A tryptophan, the only one in the target chain, lies on a strand of anthranilate synthase component II, near loops that mix hydrophobic and acidic side chains. This surface is the site considered here for a helical minibinder of 86 residues. Every structure and every statement about binding is a prediction drawn from a modeled interface, and none is measured.

Target sequence: MLLIIDNYDSFTYNLVQYFQSLNQKVAVFKNDEIQIDTIRQSAPQYLVISPGPNSPDESGISIEVIKEFHKHIPILGICLGHQCIAQAFGGKIIPAPEIMHGKTSEITHHYQGLFTGIPNHFQATRYHSLAVDIMSLPNCFSIDAWADDTIMAISHRQFPLFGLQFHPEAILSQFGLQILENFLRYETQTSI

Starting binder sequence: MLSKKEEEGLRELARIILRGFSPGKTDEEIAREMKKADPDAYKILVRAAEDKNAEQGARTVVVLVADAIFGGEEKFYRLLKKVLNQ

In silico complex, binder last:
């Protein structure tokens, strides 16, 4: 089972459909409708922190979920979820150099993390006014992708914890399904 | 112990690095652009590439970009030092 923490995102349905097309049983809960103990008891194989409005300060249980489970369960954060991952470890979220409202950008990466087997310089959709401040990104993360002057993907150096600032679930994003499939190749460390 | 001005300078240098690799500038062109943009922040970055105990903000820039973009901290340091002496 893949569990999505929904930060009240307008595109959650697209994200659900993408994971269902990858043969995942998907459960969705709003960021204020579930507790840590309920998540632990359901024992999900994957956790996903959705996009959403506002900042990580208004993300409900999202940061707590990241802190509690990142060592045991693969976690993917998208847009706001990516920012929550950075903030959970002390990163600062600041205004983006340019506000993006459904425009595409060219994503550059160096074939690590979720970008294994993904062609470089691909187009992806961005919907954000905030971004991770590179000066404050905790050293436990690496930068896996970028566009212009903005971080587009991070991964934790030790645990399967990944953030994407762009929207792989958007129709105009190239390789979105393959990137999500790469995430699903990671497994829980304590699954017995 | 970085001042607010020093932090903003290092942030600008980090943006130059990320932007320079999108259009495919050479490593030396990126380094020269950084040095021209903020010579004082550039010297801080050189010191942080040399000394792992340097200021955390500057170390953050070195660690995050050197491994992903420049092929390691040693290569990044040699590049920065080469351009510093030009």

All substitutions are in the binder. Each mutant is made from, and compared with, the best design so far, called the parent.

## Mutant 1

Leu10Lys places a positive charge in helix 1. The starting design has no reliable docking geometry, so the partners of Leu10 are unknown. The mutant ranks lower and is set aside. Its placement is also uncertain, leaving no contacts to explain the result.

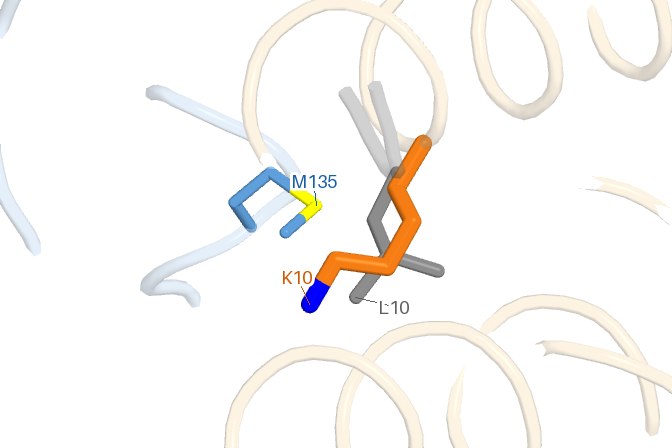
Leu10Lys near target Met135, with the old side chain in gray, the new one in orange and the target in blue. In every panel, a dashed line is a polar contact in that particular model; only those that persist from model to model count as bonds in the text.

## Mutant 2

Leu10Arg gives the same leucine a different basic replacement. Predicted affinity is lower, and the pose stays unresolved. Together with the lysine result, this suggests that position 10 prefers a nonpolar side chain.

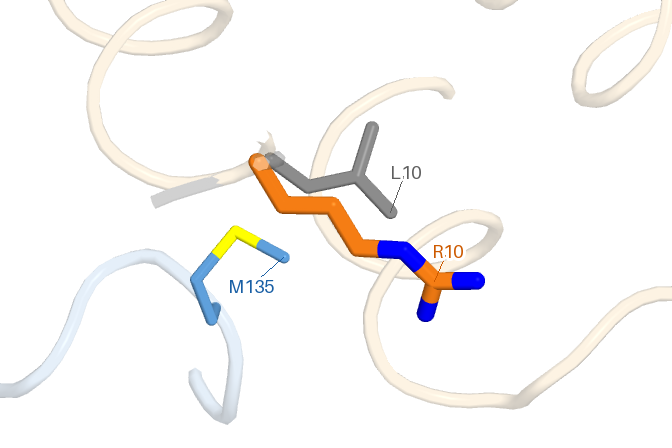
Leu10Arg beside target Met135.

## Mutant 3

Leu18Ala shortens another helix 1 leucine whose partners are undefined. The calculation disfavors it. Lost hydrophobic surface is a possible cause, although no dependable pose supports this.

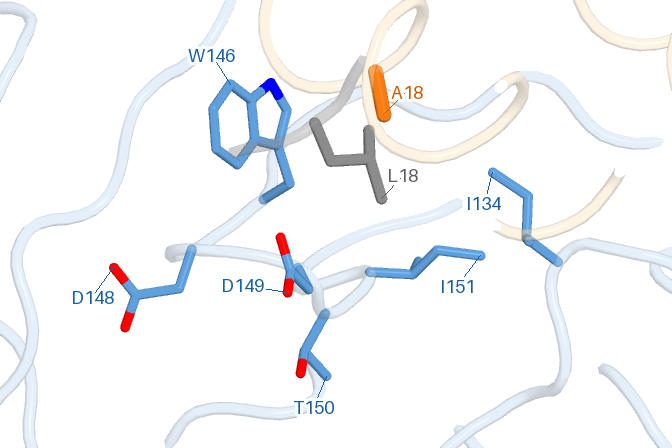
Leu18Ala among target Ile134, Trp146, Asp149 and Thr150.

## Mutant 4

Glu7Phe and Phe21Ser in helix 1 accompany Thr60Ile in helix 4, all at positions without assignable contacts. The combination is expected to be a weaker binder. It does not dock convincingly, and the effects of its substitutions cannot be separated.

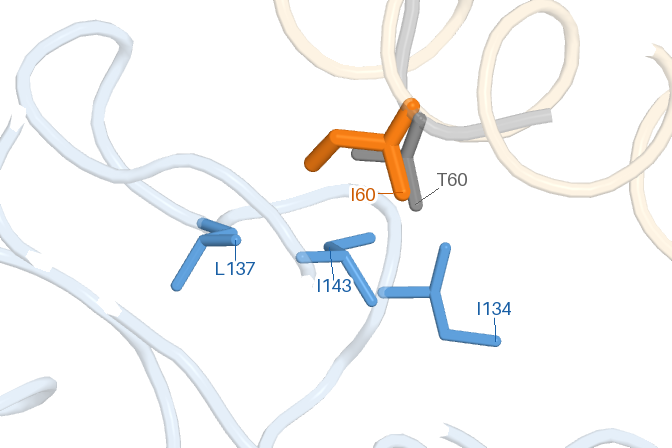
Thr60Ile near target Ile134, Leu137 and Ile143, with the parent overlaid on the mutant's pose.

## Mutant 5

Arg11Phe exchanges a helix 1 charge, of unknown pairing, for an aromatic ring. This mutant is predicted to bind more weakly. Its geometry is too uncertain to show why.

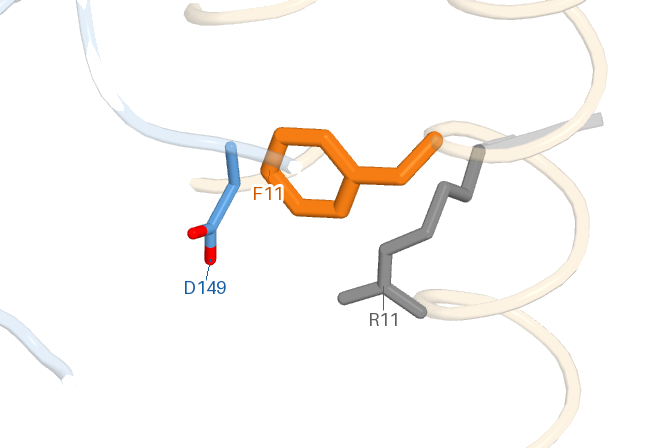
Arg11Phe near target Asp149, with the parent overlaid on the mutant's pose.

## Mutant 6

Arg11Val puts a small, branched residue in place of the same arginine. It ranks lower, so the starting design remains the parent. Contacts are again unresolved, but both nonpolar replacements remove a charge that may be useful.

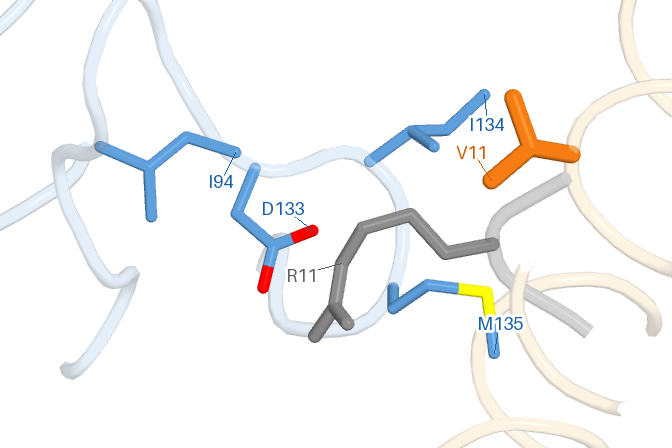
Arg11Val with target Ile94, Asp133, Ile134 and Met135.

## Mutant 7

Thr60Asn, Val63Ile and Leu64His alter neighboring turns of helix 4, where the old residues have no defined partners. The mutant ranks far higher and becomes the parent, carrying all three substitutions forward.

The binder now adopts a well-defined pose. Its Asn60 rests against target Met135 and hydrogen bonds to that residue's backbone, while Ile63 meets target Asn139. His64 nestles among target Ile134, Leu137 and Ile143 and hydrogen bonds to the Leu137 backbone. Polar groups that pair with exposed loop backbone plausibly fix the helix in one orientation, although no single substitution can be credited.

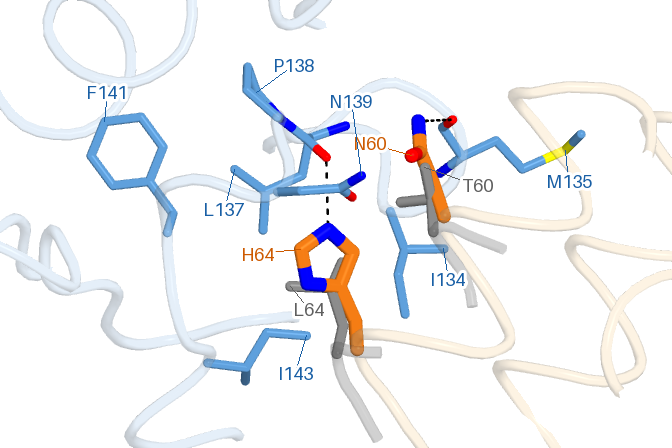
Leu64His and Thr60Asn with target Ile134, Met135, Leu137, Asn139 and Ile143.

## Mutant 8

Asn60Trp replaces the helix 4 amide bonded to the backbone of target Met135. Predicted affinity is much lower. The indole spreads along the target loop from Met135 to Asn139, but the hydrogen bond is gone. Broader contact apparently cannot replace a compact polar fit, and Asn60 is retained.

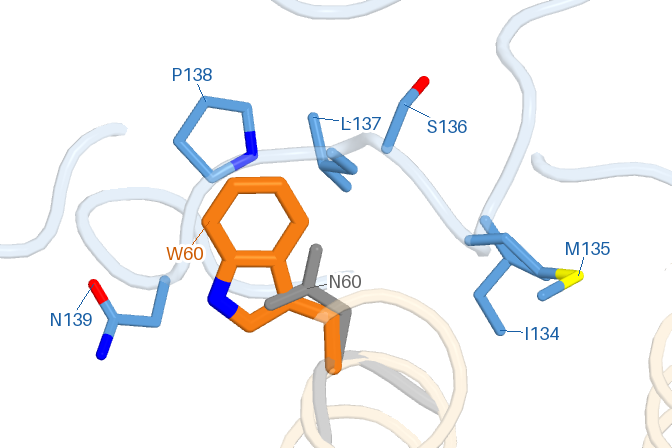
Asn60Trp beside the target loop from Ile134 to Asn139.

## Mutant 9

Phe21Asn removes a helix 1 ring that lies against target Thr108 and Trp146. The calculation favors this mutant, which becomes the parent. Asn21 keeps the contact with Trp146 and gives up Thr108. A smaller polar residue may suit the space beside the indole, though the contacts alone do not account for the gain.

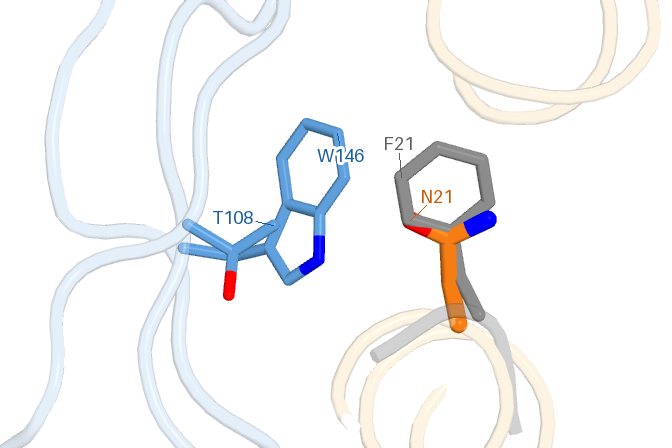
Phe21Asn with target Thr108 and Trp146.

## Mutant 10

Arg11Lys and Arg19Leu in helix 1 are combined with Gly57Ser in helix 4. In the parent, Arg11 forms a salt bridge with target Asp133 and leans on target Met135, which Gly57 grazes. Arg19 pairs with target Asp149 and shares a backbone hydrogen bond with target Asp148.

The mutant is expected to be a far weaker binder, and it no longer docks reliably. Lost charge pairing with the acidic loops is a reasonable explanation, but any of the three substitutions could contribute.

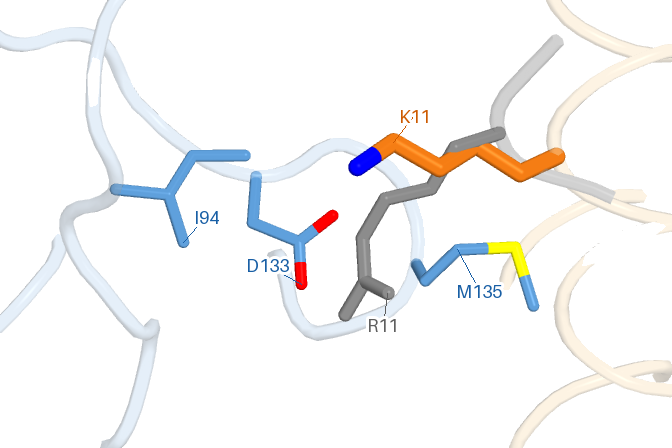
Arg11Lys with target Ile94, Asp133 and Met135.

## Mutant 11

Asn60Phe, Asp67Gln and Ala68Lys all fall in helix 4. Asn60 hydrogen bonds to the target's Met135 backbone and Asn139, Asp67 pairs with target Arg157, and Ala68 touches target Trp146. The set is strongly disfavored by the calculation.

Phe60 covers the loop without those hydrogen bonds, and Gln67 has no lasting partner. Lys68 reaches target His110, Gln112, Ser142, Ile143 and Asp144, while binder Leu18 gains a backbone hydrogen bond to target Trp146. These additions seem insufficient to offset the lost interactions, in keeping with the Asn60Trp result.

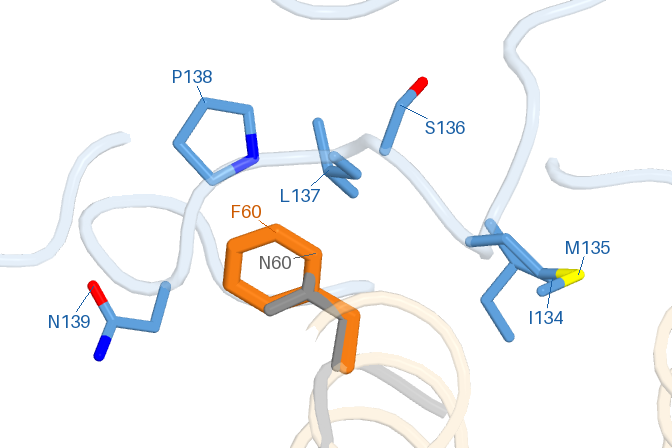
Asn60Phe beside target residues Ile134 through Asn139.

## Mutant 12

Ala58Leu enlarges a helix 4 residue that only brushes target Met135. The mutant ranks far lower. Leu58 makes no persistent target contact, and binder Glu7 and Asn60 both lose their hold on Met135, including the Asn60 hydrogen bond. The extra bulk probably acts indirectly, perhaps by shifting the binder's helices.

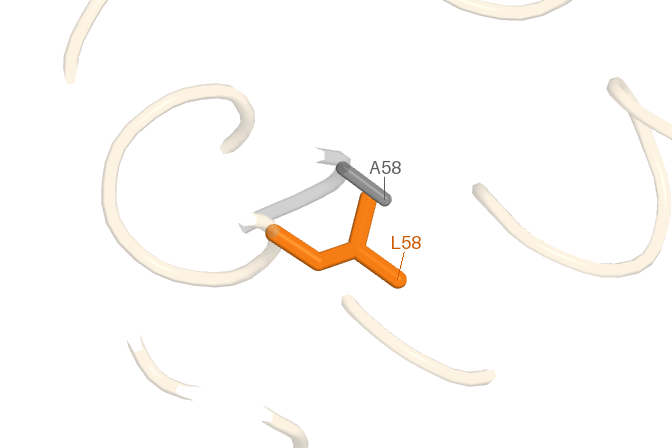
Ala58Leu, with no target residue close enough to be drawn.

## Mutant 13

Leu10Ala, Arg11Lys and Ser22Thr modify helix 1. Leu10 and Arg11 contact target Met135, Arg11 also bridges to target Asp133, and Ser22 skims target Thr108, Trp146 and Asp148. Binding is predicted to be much weaker.

Ala10 and Lys11 still reach Met135, but the salt bridge disappears and Thr22 has no stable partner. Binder Arg15 and Leu18 also separate from target Pro97 and Thr150, respectively. Lysine may be a poor stand-in for Arg11, although neither mutant containing it isolates the effect.

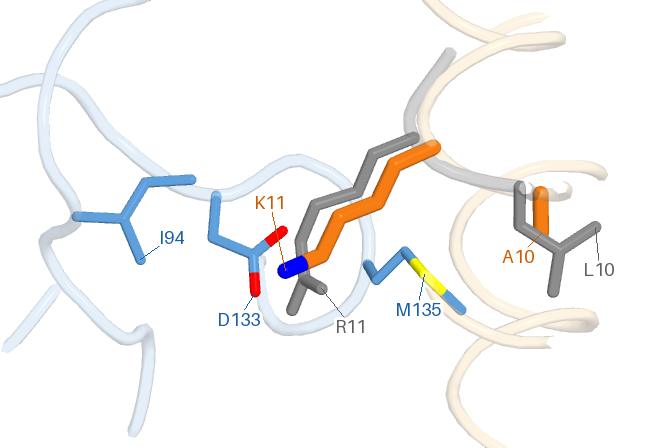
Arg11Lys and Leu10Ala with target Ile94, Asp133 and Met135.

## Mutant 14

Val65Leu lengthens a helix 4 side chain in marginal contact with target Ile134. The ranking is essentially unchanged, and the parent keeps valine. Leu65 sits more fully against Ile134, suggesting that added packing here is tolerated but worth little.

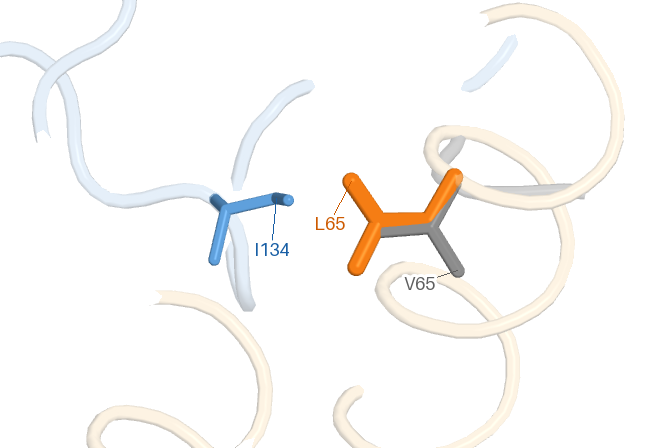
Val65Leu next to target Ile134.

## Mutant 15

Pro23Arg changes a helix 1 residue that has no consistent contact with the target. The mutant is predicted to bind more tightly and becomes the parent. Arg23 forms a salt bridge with target Asp148, adjacent to the aspartate paired with binder Arg19. Better charge matching with this acidic loop is the likely benefit, though removing proline may also relax the local backbone.

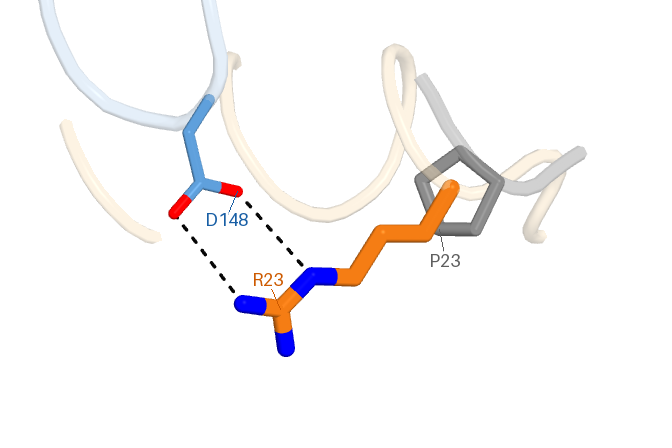
Pro23Arg with target Asp148.

## Mutant 16

Ala68Ser adds a hydroxyl to the helix 4 residue resting on target Trp146. Predicted affinity is about the same, so alanine stays. Ser68 preserves that contact and hydrogen bonds to the backbone of target Ile143, while binder Asn60 gains a bond to target Asn139. The cost of stripping water from these groups may cancel the benefit.

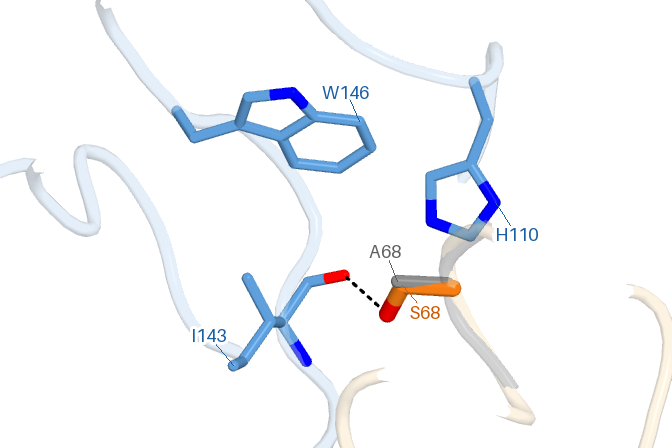
Ala68Ser among target His110, Ile143 and Trp146.

## Mutant 17

Asp67Glu extends the helix 4 acid paired with target Arg157. The calculation shows no clear preference, and aspartate is kept. Glu67 maintains the salt bridge, although binder Ile63 loses contact with target Asn139. Charge appears to matter more here than length.

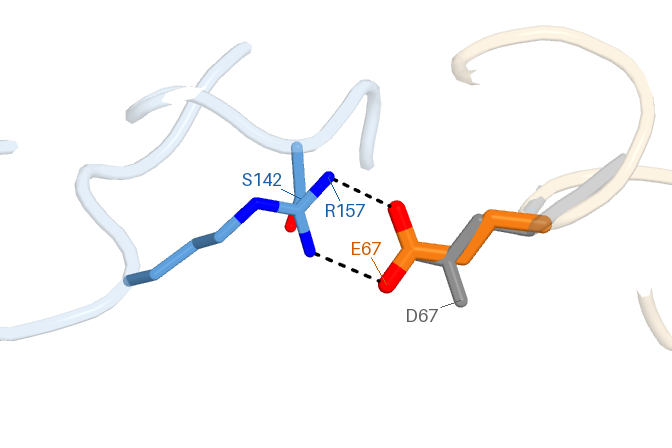
Asp67Glu with target Ser142 and Arg157.

## Mutant 18

Asn21Met in helix 1 joins Gly57Val and Asn60Tyr in helix 4. In this parent, Asn21 touches and hydrogen bonds to target Trp146, Gly57 lies at the fringe of target Met135, and Asn60 bonds to the Met135 backbone.

The mutant ranks far lower and has no trustworthy pose. This agrees with the other aromatic replacements of Asn60, but the substitutions at positions 21 and 57 may share responsibility.

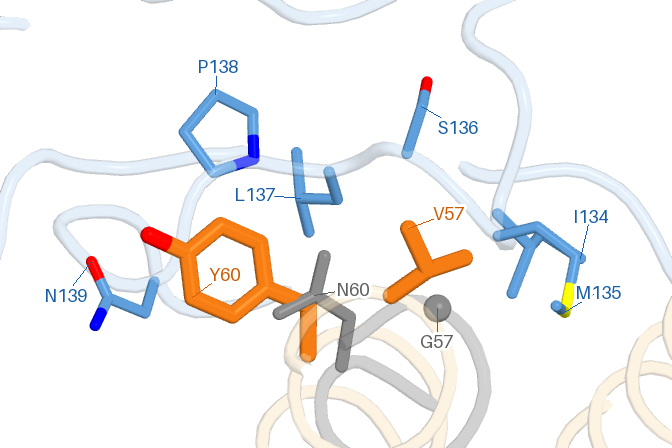
Asn60Tyr and Gly57Val beside the target loop from Ile134 to Asn139.

## The best design and the target's preferences

Mutant 15 is the best design overall, ranking far higher than the start and forming a confidently modeled interface. It carries Phe21Asn, Pro23Arg, Thr60Asn, Val63Ile and Leu64His.

Final binder sequence: MLSKKEEEGLRELARIILRGNSRGKTDEEIAREMKKADPDAYKILVRAAEDKNAEQGARNVVIHVADAIFGGEEKFYRLLKKVLNQ

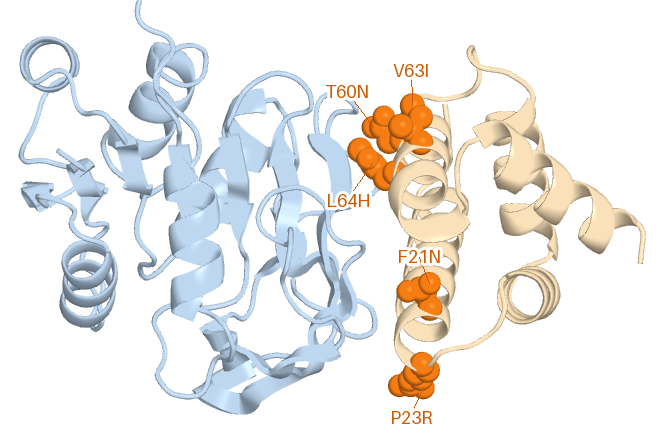
The final complex, with the target in pale blue, the binder in pale orange and side chains that differ from the start as orange spheres.

Along the target loop around Met135, the predictions favor side chains that both pack and hydrogen bond to backbone. Binder Asn60 does this at target Met135, and His64 bonds to target Leu137 and Phe141, with binder Ile63 alongside. Binder Glu7, Leu10, Arg11 and Val61 surround the methionine, with a nonpolar residue preferred at position 10. Target Trp146 is met by the binder's hydrophobic Leu18, Ala68 and Ile69 and by hydrogen bonds from its small, polar Asn21 and Ser22.

Complementary charges complete the favored interface. Binder Arg11, Arg19 and Arg23 face target Asp133, Asp149 and Asp148, respectively, and either acid at position 67 can face target Arg157. Leucine at 65 and serine at 68 are tolerated without predicted gain.

The calculations disfavor aromatic residues at binder position 60, leucine's bulk at 58, a positive charge at 10, truncation of Leu18 and replacement of Arg11. In this series, extra contacts do not rescue a mutant that gives up the hydrogen bond to the backbone of target Met135.